# Side-chain swaps in a nanobody against a polyprenyl synthetase

The starting design is a 125-residue nanobody that sets all three of its binding loops (CDRs) against a largely helical surface of a polyprenyl synthetase from Eubacteriales. Every structure and binding outcome here is a computed prediction, with nothing measured experimentally.

Target sequence: MEDELNNLVNDAGIPSVSKLYGYFFQNSGKHLRPALVFLSAGAVKKQQTNEENHLIQLGFALELLHSASLVHDDIIDEDMTRRGQKTLNNMFGNKIAVLAGDTLFSHAYSITSNLFPREYSQVVADLSFKMCVAEIEQAKGNINREKYFNIIEGKTALFTSVCCKLGAILAGGTKSEIKSLESFGLNFGMAYQIKDDFVDGDPNALKYVTMDDARAFSSKAKKAIAGLDDSVYKQNLCELMDYMMNV

Starting nanobody: QVQLVESGGGLVQAGGSLRLSCAASGFSSRGLTMAWFRRAPGKEREFVAAIIAIIGRTYYADSVKGRFTISRDHAKNTVSLQMNSLRPEDTAVYYCAAVPFGLFGVEPEGQYDYWGQGTRVTVSA

The predicted pose of the binder on its target:
């Protein structure tokens, strides 16, 4: 971790909190949420402006929110490893892991509330609420095809939709551009989560969906932004969709 | 599948300059975080420089700051390493590395999914 993420991790202010962040982020993922923020902003703007720092901070906040959900999910699912290392709950126990997840979430909310217009923190709060509801519904079981789609929408697709939406808003997109990118993000997240569940052998995914469902959402995502002016950023959004479908 | 091909290595006198190039295929270079690593004889491979996917921010190892410049050519889908004021201790095999959308934590070699075969740089005294 290098730029703003490293600074914010170190500036958490308390050595024990910095240690928890350092441990969690030492083997971070693909940074999908920041990528969606940056690419969506680029697809609107087509040229650089003096908003790079705000884009990085927004992307970082959304990555913190995502990380909070991973920490809490590992506790709920009693997962002991993540990306080849011990989870926070395995390494430090459930009490510390719960508090670390709370800290990550609170940090994301602090950034969006302090550095961005009120709309941003409202959207993040609504997203967080819907993610939690979807996780609760998943934990209750009794899944059918309709409930499966509703759960992955709340769990994943609304998040990727918000990333694209807020990136487009920050770049000053028109209502039409913002709607197109919001739709891209929603369909992107549906495709990605269905593919991930299917590849992982999730019993509900194997029972209720196929890779054709994931490919259909992938096609809808690309169609949603087909009307945007051509740019390298639009091309990269489509490449990211294809990449996630093949990992 | 991402494939990386390095070029531009060779023999150069101390104080001289050399430009390495890495051609990427199978993915747009803007969507790749790309880095140069090097391995000197008898030593572990070490980070030299990186250019971040999408935003294009650059990072350098302390040993090369001010002397080396990483840059990207989107039209050619290549990343270059301009090496100036070369020293004998810069002698190494230089490797191009890449990871799609790797936006943070770019110095550890374990972060990179794809690697080139390497190009040899020899700096004579």
């Amino acid at each position: 971790m290098e730029d703003e993420l490293n600074n914010l991790v170190n500036d958490a202010g308390i050595p024990s909190v910095s240690k928890l962040y350092g441990y969690f982020f030492q083997n971070s993922g693909k940074h999908l949420r920041p990528a969606l923020v940056f690419l969506s902003a680029g697809a609107v703007k087509k040229q650089q402006t003096n908003e790079e720092n705000h884009l990085i901070q927004l992307g970082f906040a959304l990555e913190l929110l995502h990380s909070a959900s991973l920490v809490h999910d590992d506790i709920i699912d009693e997962d002991m490893t993540r990306r080849g290392q011990k989870t926070l709950n395995n390494m430090f126990g459930n009490k510390i892991a719960v508090l670390a997840g709370d800290t990550l979430f609170s940090h994301a909310y602090s950034i969006t509330s302090n550095l961005f217009p009120r709309e941003y923190s409202q959207v993040v709060a609504d997203l967080s609420f819907k993610m939690c509801v979807a996780e609760i519904e998943q934990a209750k079981g009794n899944i059918n095809r309709e409930k499966y789609f509703n759960i992955i929408e709340g769990k994943t697709a609304l998040f990727t939709s918000v990333c694209c939406k807020l990136g487009a808003i920050l770049a000053g997109g028109t209502k039409s551009e913002i709607k197109s990118l919001e739709s891209f993000g929603l369909n992107f997240g549906m495709a990605y989560q269905i593919k991930d569940d299917f590849v992982d052998g999730d019993p509900n995914a194997l029972k209720y969906v196929t890779m054709d469902d994931a490919r259909a959402f992938s096609s809808k995502a690309k169609k949603a932004i087909a009307g945007l002016d051509d740019s390298v950023y639009k091309q990269n959004l489509c490449e990211l969709m294809d990449y996630m479908m093949n990992v | 599948q991402v494939q990386l091909v390095e070029s531009g290595g060779g023999l150069v006198q101390a104080g001289g300059s050399l430009r390495l190039s890495c051609a990427a295929s199978g993915f747009s270079s803007r969507g790749l975080t790309m880095a140069w690593f090097r391995r000197a004889p008898g030593k572990e491979r070490e980070f030299v420089a990186a250019i971040i996917a999408i935003i294009g921010r650059t990072y350098y190892a302390d040993s090369v700051k001010g002397r080396f410049t990483i840059s990207r050519d989107h039209a050619k889908n290549t990343v270059s390493l301009q090496m100036n004021s070369l020293r004998p201790e810069d002698t190494a095999v230089y490797y191009c590395a890449a990871v799609p959308f790797g936006l943070f934590g770019v110095e550890p070699e374990g972060q990179y999914d794809y690697w080139g075969q390497g190009t040899r740089v020899t700096v004579s005294a």

Numbering runs sequentially along each chain, not by an antibody scheme. CDR1 lies against target Val232, Tyr233, Asn236 and Tyr243. In CDR2, Ile54 and Ile55 meet a hydrophobic patch around target Phe38, while in CDR3, Phe101, Leu103 and Phe104 cover target His31, Pro34 and Ala35. Each step is compared with the baseline, the best design so far.

## R30L and G31L

Q: What are R30L and G31L likely to do to binding?

A: Likely enhance it greatly. In CDR1, Leu30 keeps arginine's packing against target Val232, Tyr233 and Asn236, without the hydrogen bond to Tyr233. Leu31 reaches target Leu39, which glycine does not. Added hydrophobic burial may explain the gain, though neither swap is tested alone. Both enter the baseline.

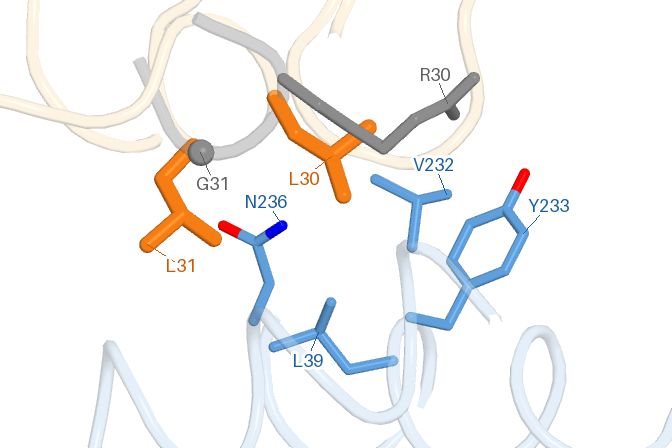
R30L and G31L beside target Leu39, Val232, Tyr233 and Asn236, with old side chains gray, new ones orange and target residues blue. These views use one predicted model apiece and draw its polar contacts as dashes; only those that persist from model to model count as bonds in the text.

## L30V and I54V

Q: Is this binder improved by L30V and I54V?

A: It appears not; predicted binding worsens sharply. Val30 loses target Val232 and Tyr233, and Val54 loses target Ala35 and Tyr233. Both positions remain hydrophobic, so the likely problem is valine's shorter reach.

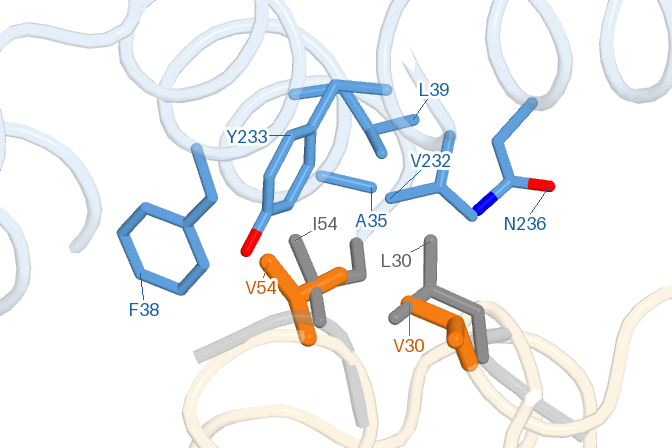
I54V and L30V near target Ala35, Phe38, Val232 and Tyr233.

## I55V and F101P

Q: Would I55V and F101P likely compromise the binder's hold on the target?

A: Yes, likely severely. In the baseline, Ile55 rests on target Phe38 and Ile56, and Phe101 on target Lys30, Ala35 and Leu240. The variant cannot be placed reliably, so lost packing or a proline-distorted CDR3 remains conjecture.

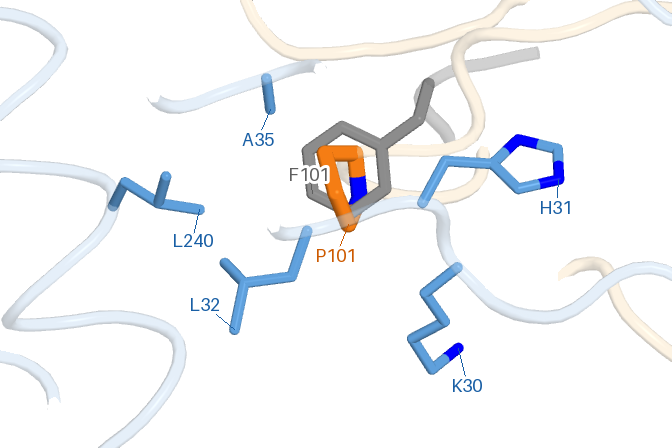
F101P with target Lys30, Ala35 and Leu240.

## S28H and R57N

Q: What are S28H and R57N likely to do to binding?

A: Likely diminish it greatly. The baseline's Ser28 hydrogen-bonds to target Asn236, while Arg57 forms a salt bridge with target Glu4 and a hydrogen bond with target Asn53. Neutral asparagine cannot supply that charge pair, but the variant's position is too uncertain to show what happens.

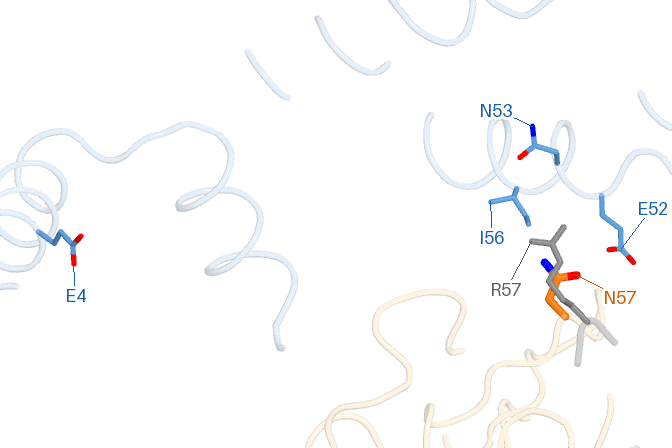
R57N with target Glu4, Glu52 and Asn53.

## I55N and F104M

Q: Do I55N and F104M improve this binder?

A: It appears not; modelled binding is much worse. Polar Asn55 loses target Ile56 and only grazes target Phe38. Met104 keeps the backbone hydrogen bonds to target Glu4 and Leu5 but gives up the ring's packing on target Glu4, Pro34, Ile56 and Gly59. Together they probably leave hydrophobic surface poorly covered.

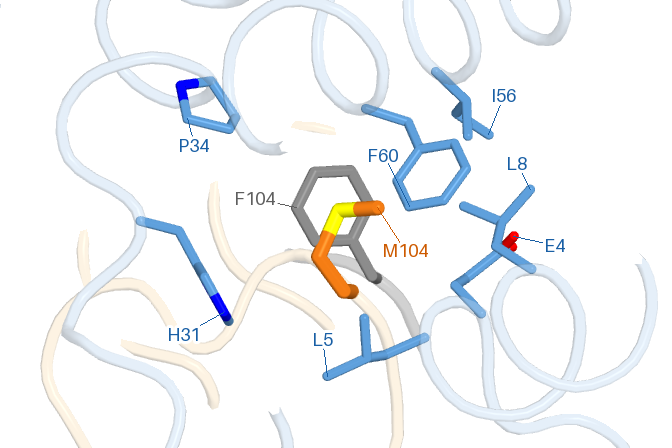
F104M among target Leu5, His31, Pro34, Ile56 and Phe60.

## S28T and R57K

Q: Would S28T and R57K likely loosen the binder's hold?

A: Yes, they likely would. Thr28 retains a hydroxyl yet loses serine's hydrogen bond to target Asn236. Lys57 preserves the salt bridge to target Glu4 but drops the bond to target Asn53. Either loss could contribute.

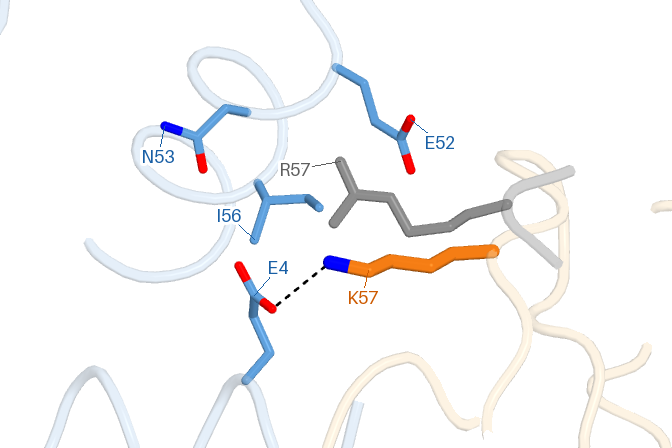
R57K beside target Glu4, Glu52 and Asn53.

## L31H and L103F

Q: How are L31H and L103F likely to affect binding?

A: They likely weaken it greatly. The binder's new His31 still touches target Leu39 and adds hydrogen bonding to target Asn236. Phe103 covers the same residues as leucine but loses the backbone hydrogen bond to target His31. Burying a polar ring or accommodating a bulkier one may cost more than the new bonding returns.

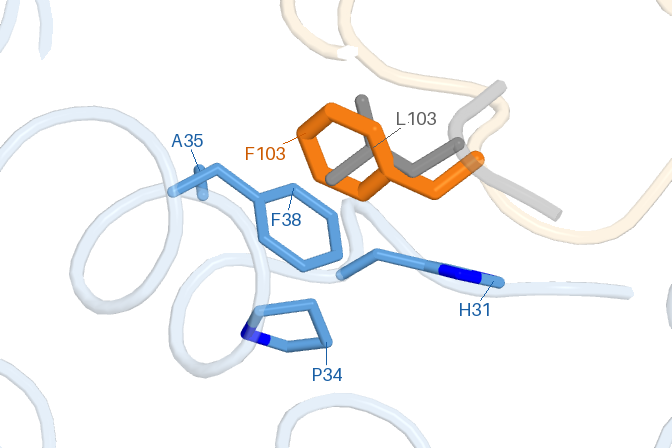
L103F against target His31, Pro34, Ala35 and Phe38.

## S28Y and I55Y

Q: Is this binder improved by S28Y and I55Y?

A: It appears not; predicted binding falls steeply. Tyr28 loses the hydrogen bond to target Asn236, while Tyr55 keeps isoleucine's partners and adds target Glu52. Elsewhere, binder Leu31, Ile54 and Leu103 all give up interactions, suggesting that the large rings disturb how the loops sit.

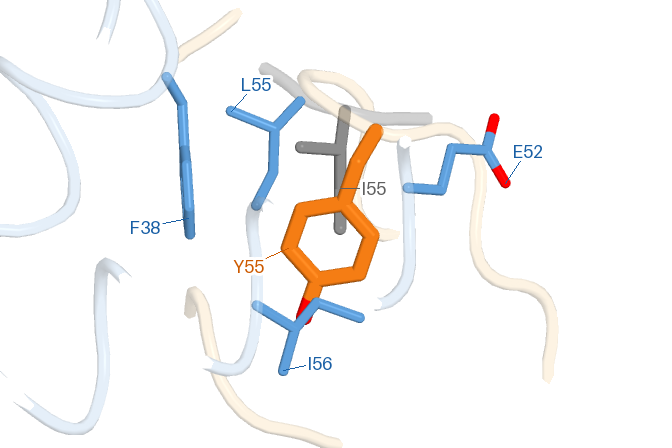
I55Y near target Phe38, Glu52, Leu55 and Ile56.

## L30A and F101Y

Q: Would L30A and F101Y likely compromise the binder's hold?

A: Unlikely; the hold probably stays about the same. Ala30 loses target Val232 and Tyr233. Tyr101 keeps phenylalanine's partners, adds target Leu32, Tyr243 and Met244, and forms a backbone hydrogen bond with target His31. A gain in CDR3 may offset a loss in CDR1. Neither swap is kept.

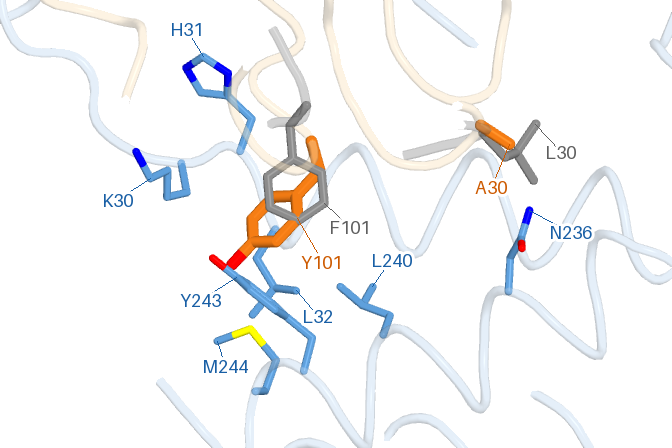
F101Y and L30A with target His31, Leu32, Asn236, Tyr243 and Met244.

## F101G and G105P

Q: What are F101G and G105P likely to do to binding?

A: Likely diminish it severely. Without a ring, Gly101 loses target Ala35 and Leu240 and merely brushes target Lys30. Pro105 lacks even glycine's faint contact with target Glu4. Binder Leu103 and Phe104 also lose some packing, so the swaps may reshape CDR3.

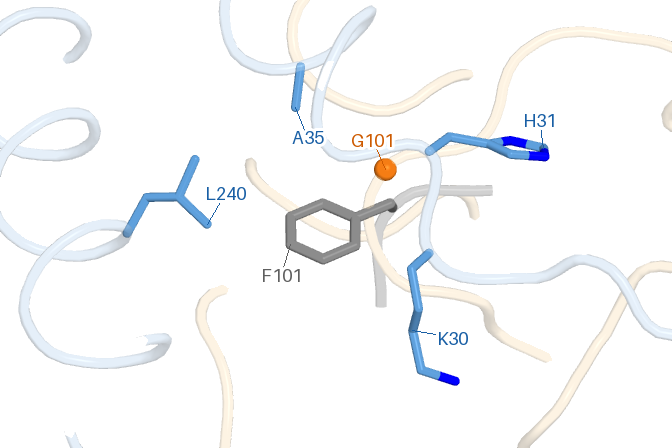
F101G beside target Lys30, His31, Ala35 and Leu240.

## R57K and E107P

Q: Do R57K and E107P improve this binder?

A: It appears so; predicted binding strengthens. Lys57 keeps the salt bridge to target Glu4 and trades the bond to target Asn53 for packing on target Glu52. Binder position 107 makes no lasting contact before or after. Proline there might steady CDR3 or help by removing negative charge from a binder facing acidic residues, but neither swap is isolated. Both join the baseline.

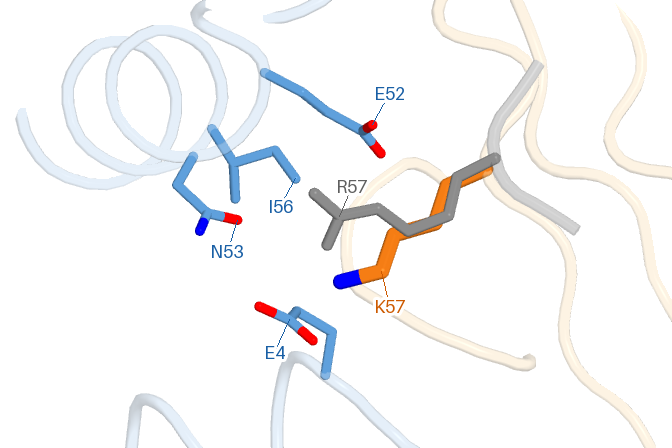
R57K with target Glu4, Glu52, Asn53 and Ile56.

## L30R and Q111P

Q: Would L30R and Q111P likely weaken the binder's hold?

A: Yes, probably by a wide margin. Arg30 returns a charge to where leucine lies against target Val232 and Tyr233. Pro111 removes the glutamine that hydrogen-bonds to the backbone of target Gln26. No dependable bound arrangement emerges, leaving the cause unresolved.

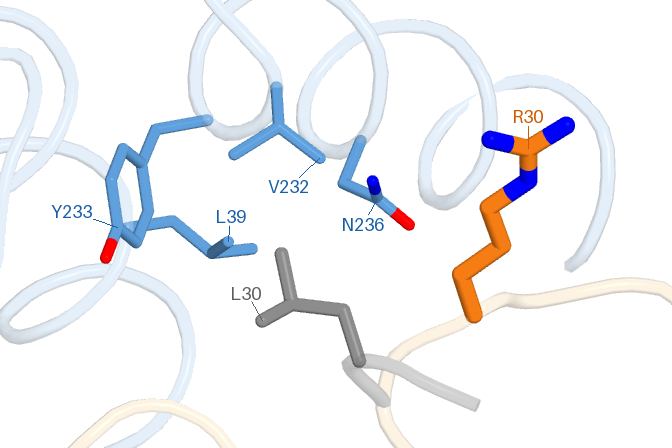
L30R, laid onto the earlier design's pose, near target Val232, Tyr233 and Asn236.

## I54L and I55F

Q: What are I54L and I55F likely to do to binding?

A: Likely diminish it. Leu54 loses target Tyr233, while Phe55 spreads onto target Gln48, Glu52 and Leu55. Nearby, binder Lys57 leaves target Glu52, and binder Tyr59 loses its hydrogen bond to target Glu4. The ring's extra coverage may come at its neighbours' expense.

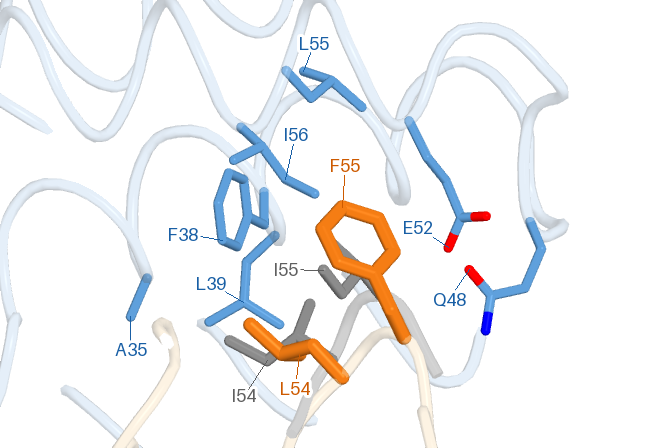
I55F and I54L among target Phe38, Leu39, Gln48, Glu52 and Leu55.

## L31A and V106H

Q: Is this binder improved by L31A and V106H?

A: It appears not; computed binding is far worse. Alanine is probably too short to replace Leu31 against target Leu39 and Asn236, whereas Val106 only skims target Glu2 and Asp3. That makes L31A the likelier cause, but the variant has no trustworthy placement to check against.

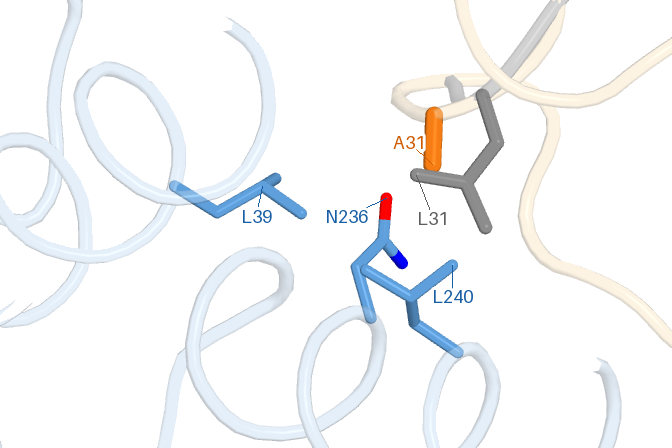
L31A with target Leu39, Asn236 and Leu240.

## L30N and I55L

Q: Would L30N and I55L likely compromise the binder's hold?

A: Unlikely; little change is expected. Asn30 exchanges leucine's packing for a hydrogen bond to target Asn236, and its CDR1 neighbours pick up target Glu239. Binder Leu55 still covers target Phe38 and Ile56, though the backbone bond to target Gln48 goes. These trades seem to balance, and the baseline stays.

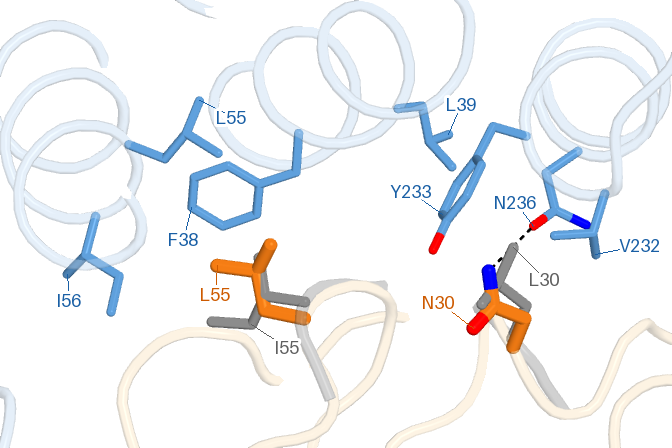
I55L and L30N near target Phe38, Ile56, Tyr233 and Asn236.

## G105M and V106H

Q: How are G105M and V106H likely to affect binding?

A: They likely reduce it. Met105 settles against target Asp3 and Leu5 where glycine makes little contact, and His106 stays peripheral, like valine. However, binder Ile54 loses target Tyr233 and binder Tyr59 loses its bond to target Glu4, which may outweigh the added packing.

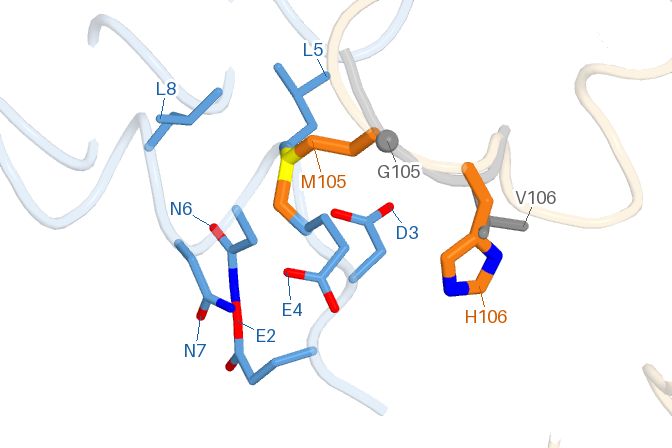
G105M and V106H beside target Glu2, Asp3, Glu4 and Leu5.

## I55F and K57R

Q: Do I55F and K57R improve this binder?

A: It appears not; predicted binding worsens. Phe55 adds target Glu52 and Leu55 to isoleucine's partners, and Arg57 forms salt bridges with both target Glu4 and Glu52, where lysine pairs only with Glu4. These richer contacts do not explain the decline.

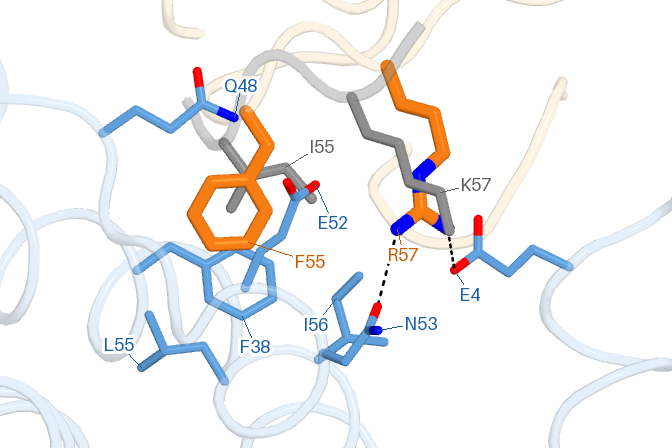
I55F and K57R with target Glu4, Phe38, Glu52 and Leu55.

## The design with R30L, G31L, R57K and E107P

This is the best variant of the series. It is predicted to bind far better than the start, with moderate confidence in the modelled interface.

Final nanobody: QVQLVESGGGLVQAGGSLRLSCAASGFSSLLLTMAWFRRAPGKEREFVAAIIAIIGKTYYADSVKGRFTISRDHAKNTVSLQMNSLRPEDTAVYYCAAVPFGLFGVPPEGQYDYWGQGTRVTVSA

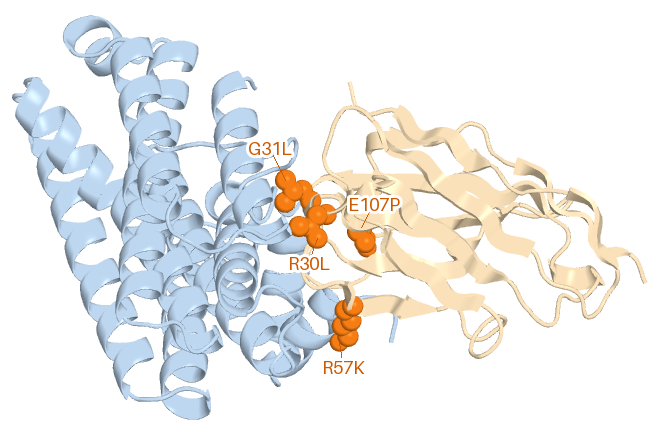
The whole final complex, with the target pale blue, the binder pale orange and the side chains that differ from the start as orange spheres.

## What this target wants from a binder

The predictions favor closely fitted hydrophobic side chains, supported by polar contacts. Because the swaps come in pairs, preferences at single positions are inferences.

The core calls for Leu31 on target Leu39, Ile54 and Ile55 around target Phe38, an aromatic ring at binder position 101 against target Ala35 and Leu240, and Leu103 and Phe104 over target His31 and Pro34. Around it, the predictions favor small, polar Ser28 bonding to target Asn236, and positively charged Lys57 facing target Glu4 when accompanied by binder Pro107.

There is some latitude in the binder. Leucine suits position 30, but Ala30 with Tyr101, or Asn30 with Leu55, fares about as well.

The predictions argue against shrinking binder residues 31, 54 or 101, removing the ring at 104, enlarging Ser28, or putting an aromatic or polar side chain at 55. Extra contacts alone are a poor guide, since several variants gain them and are still predicted to bind less well.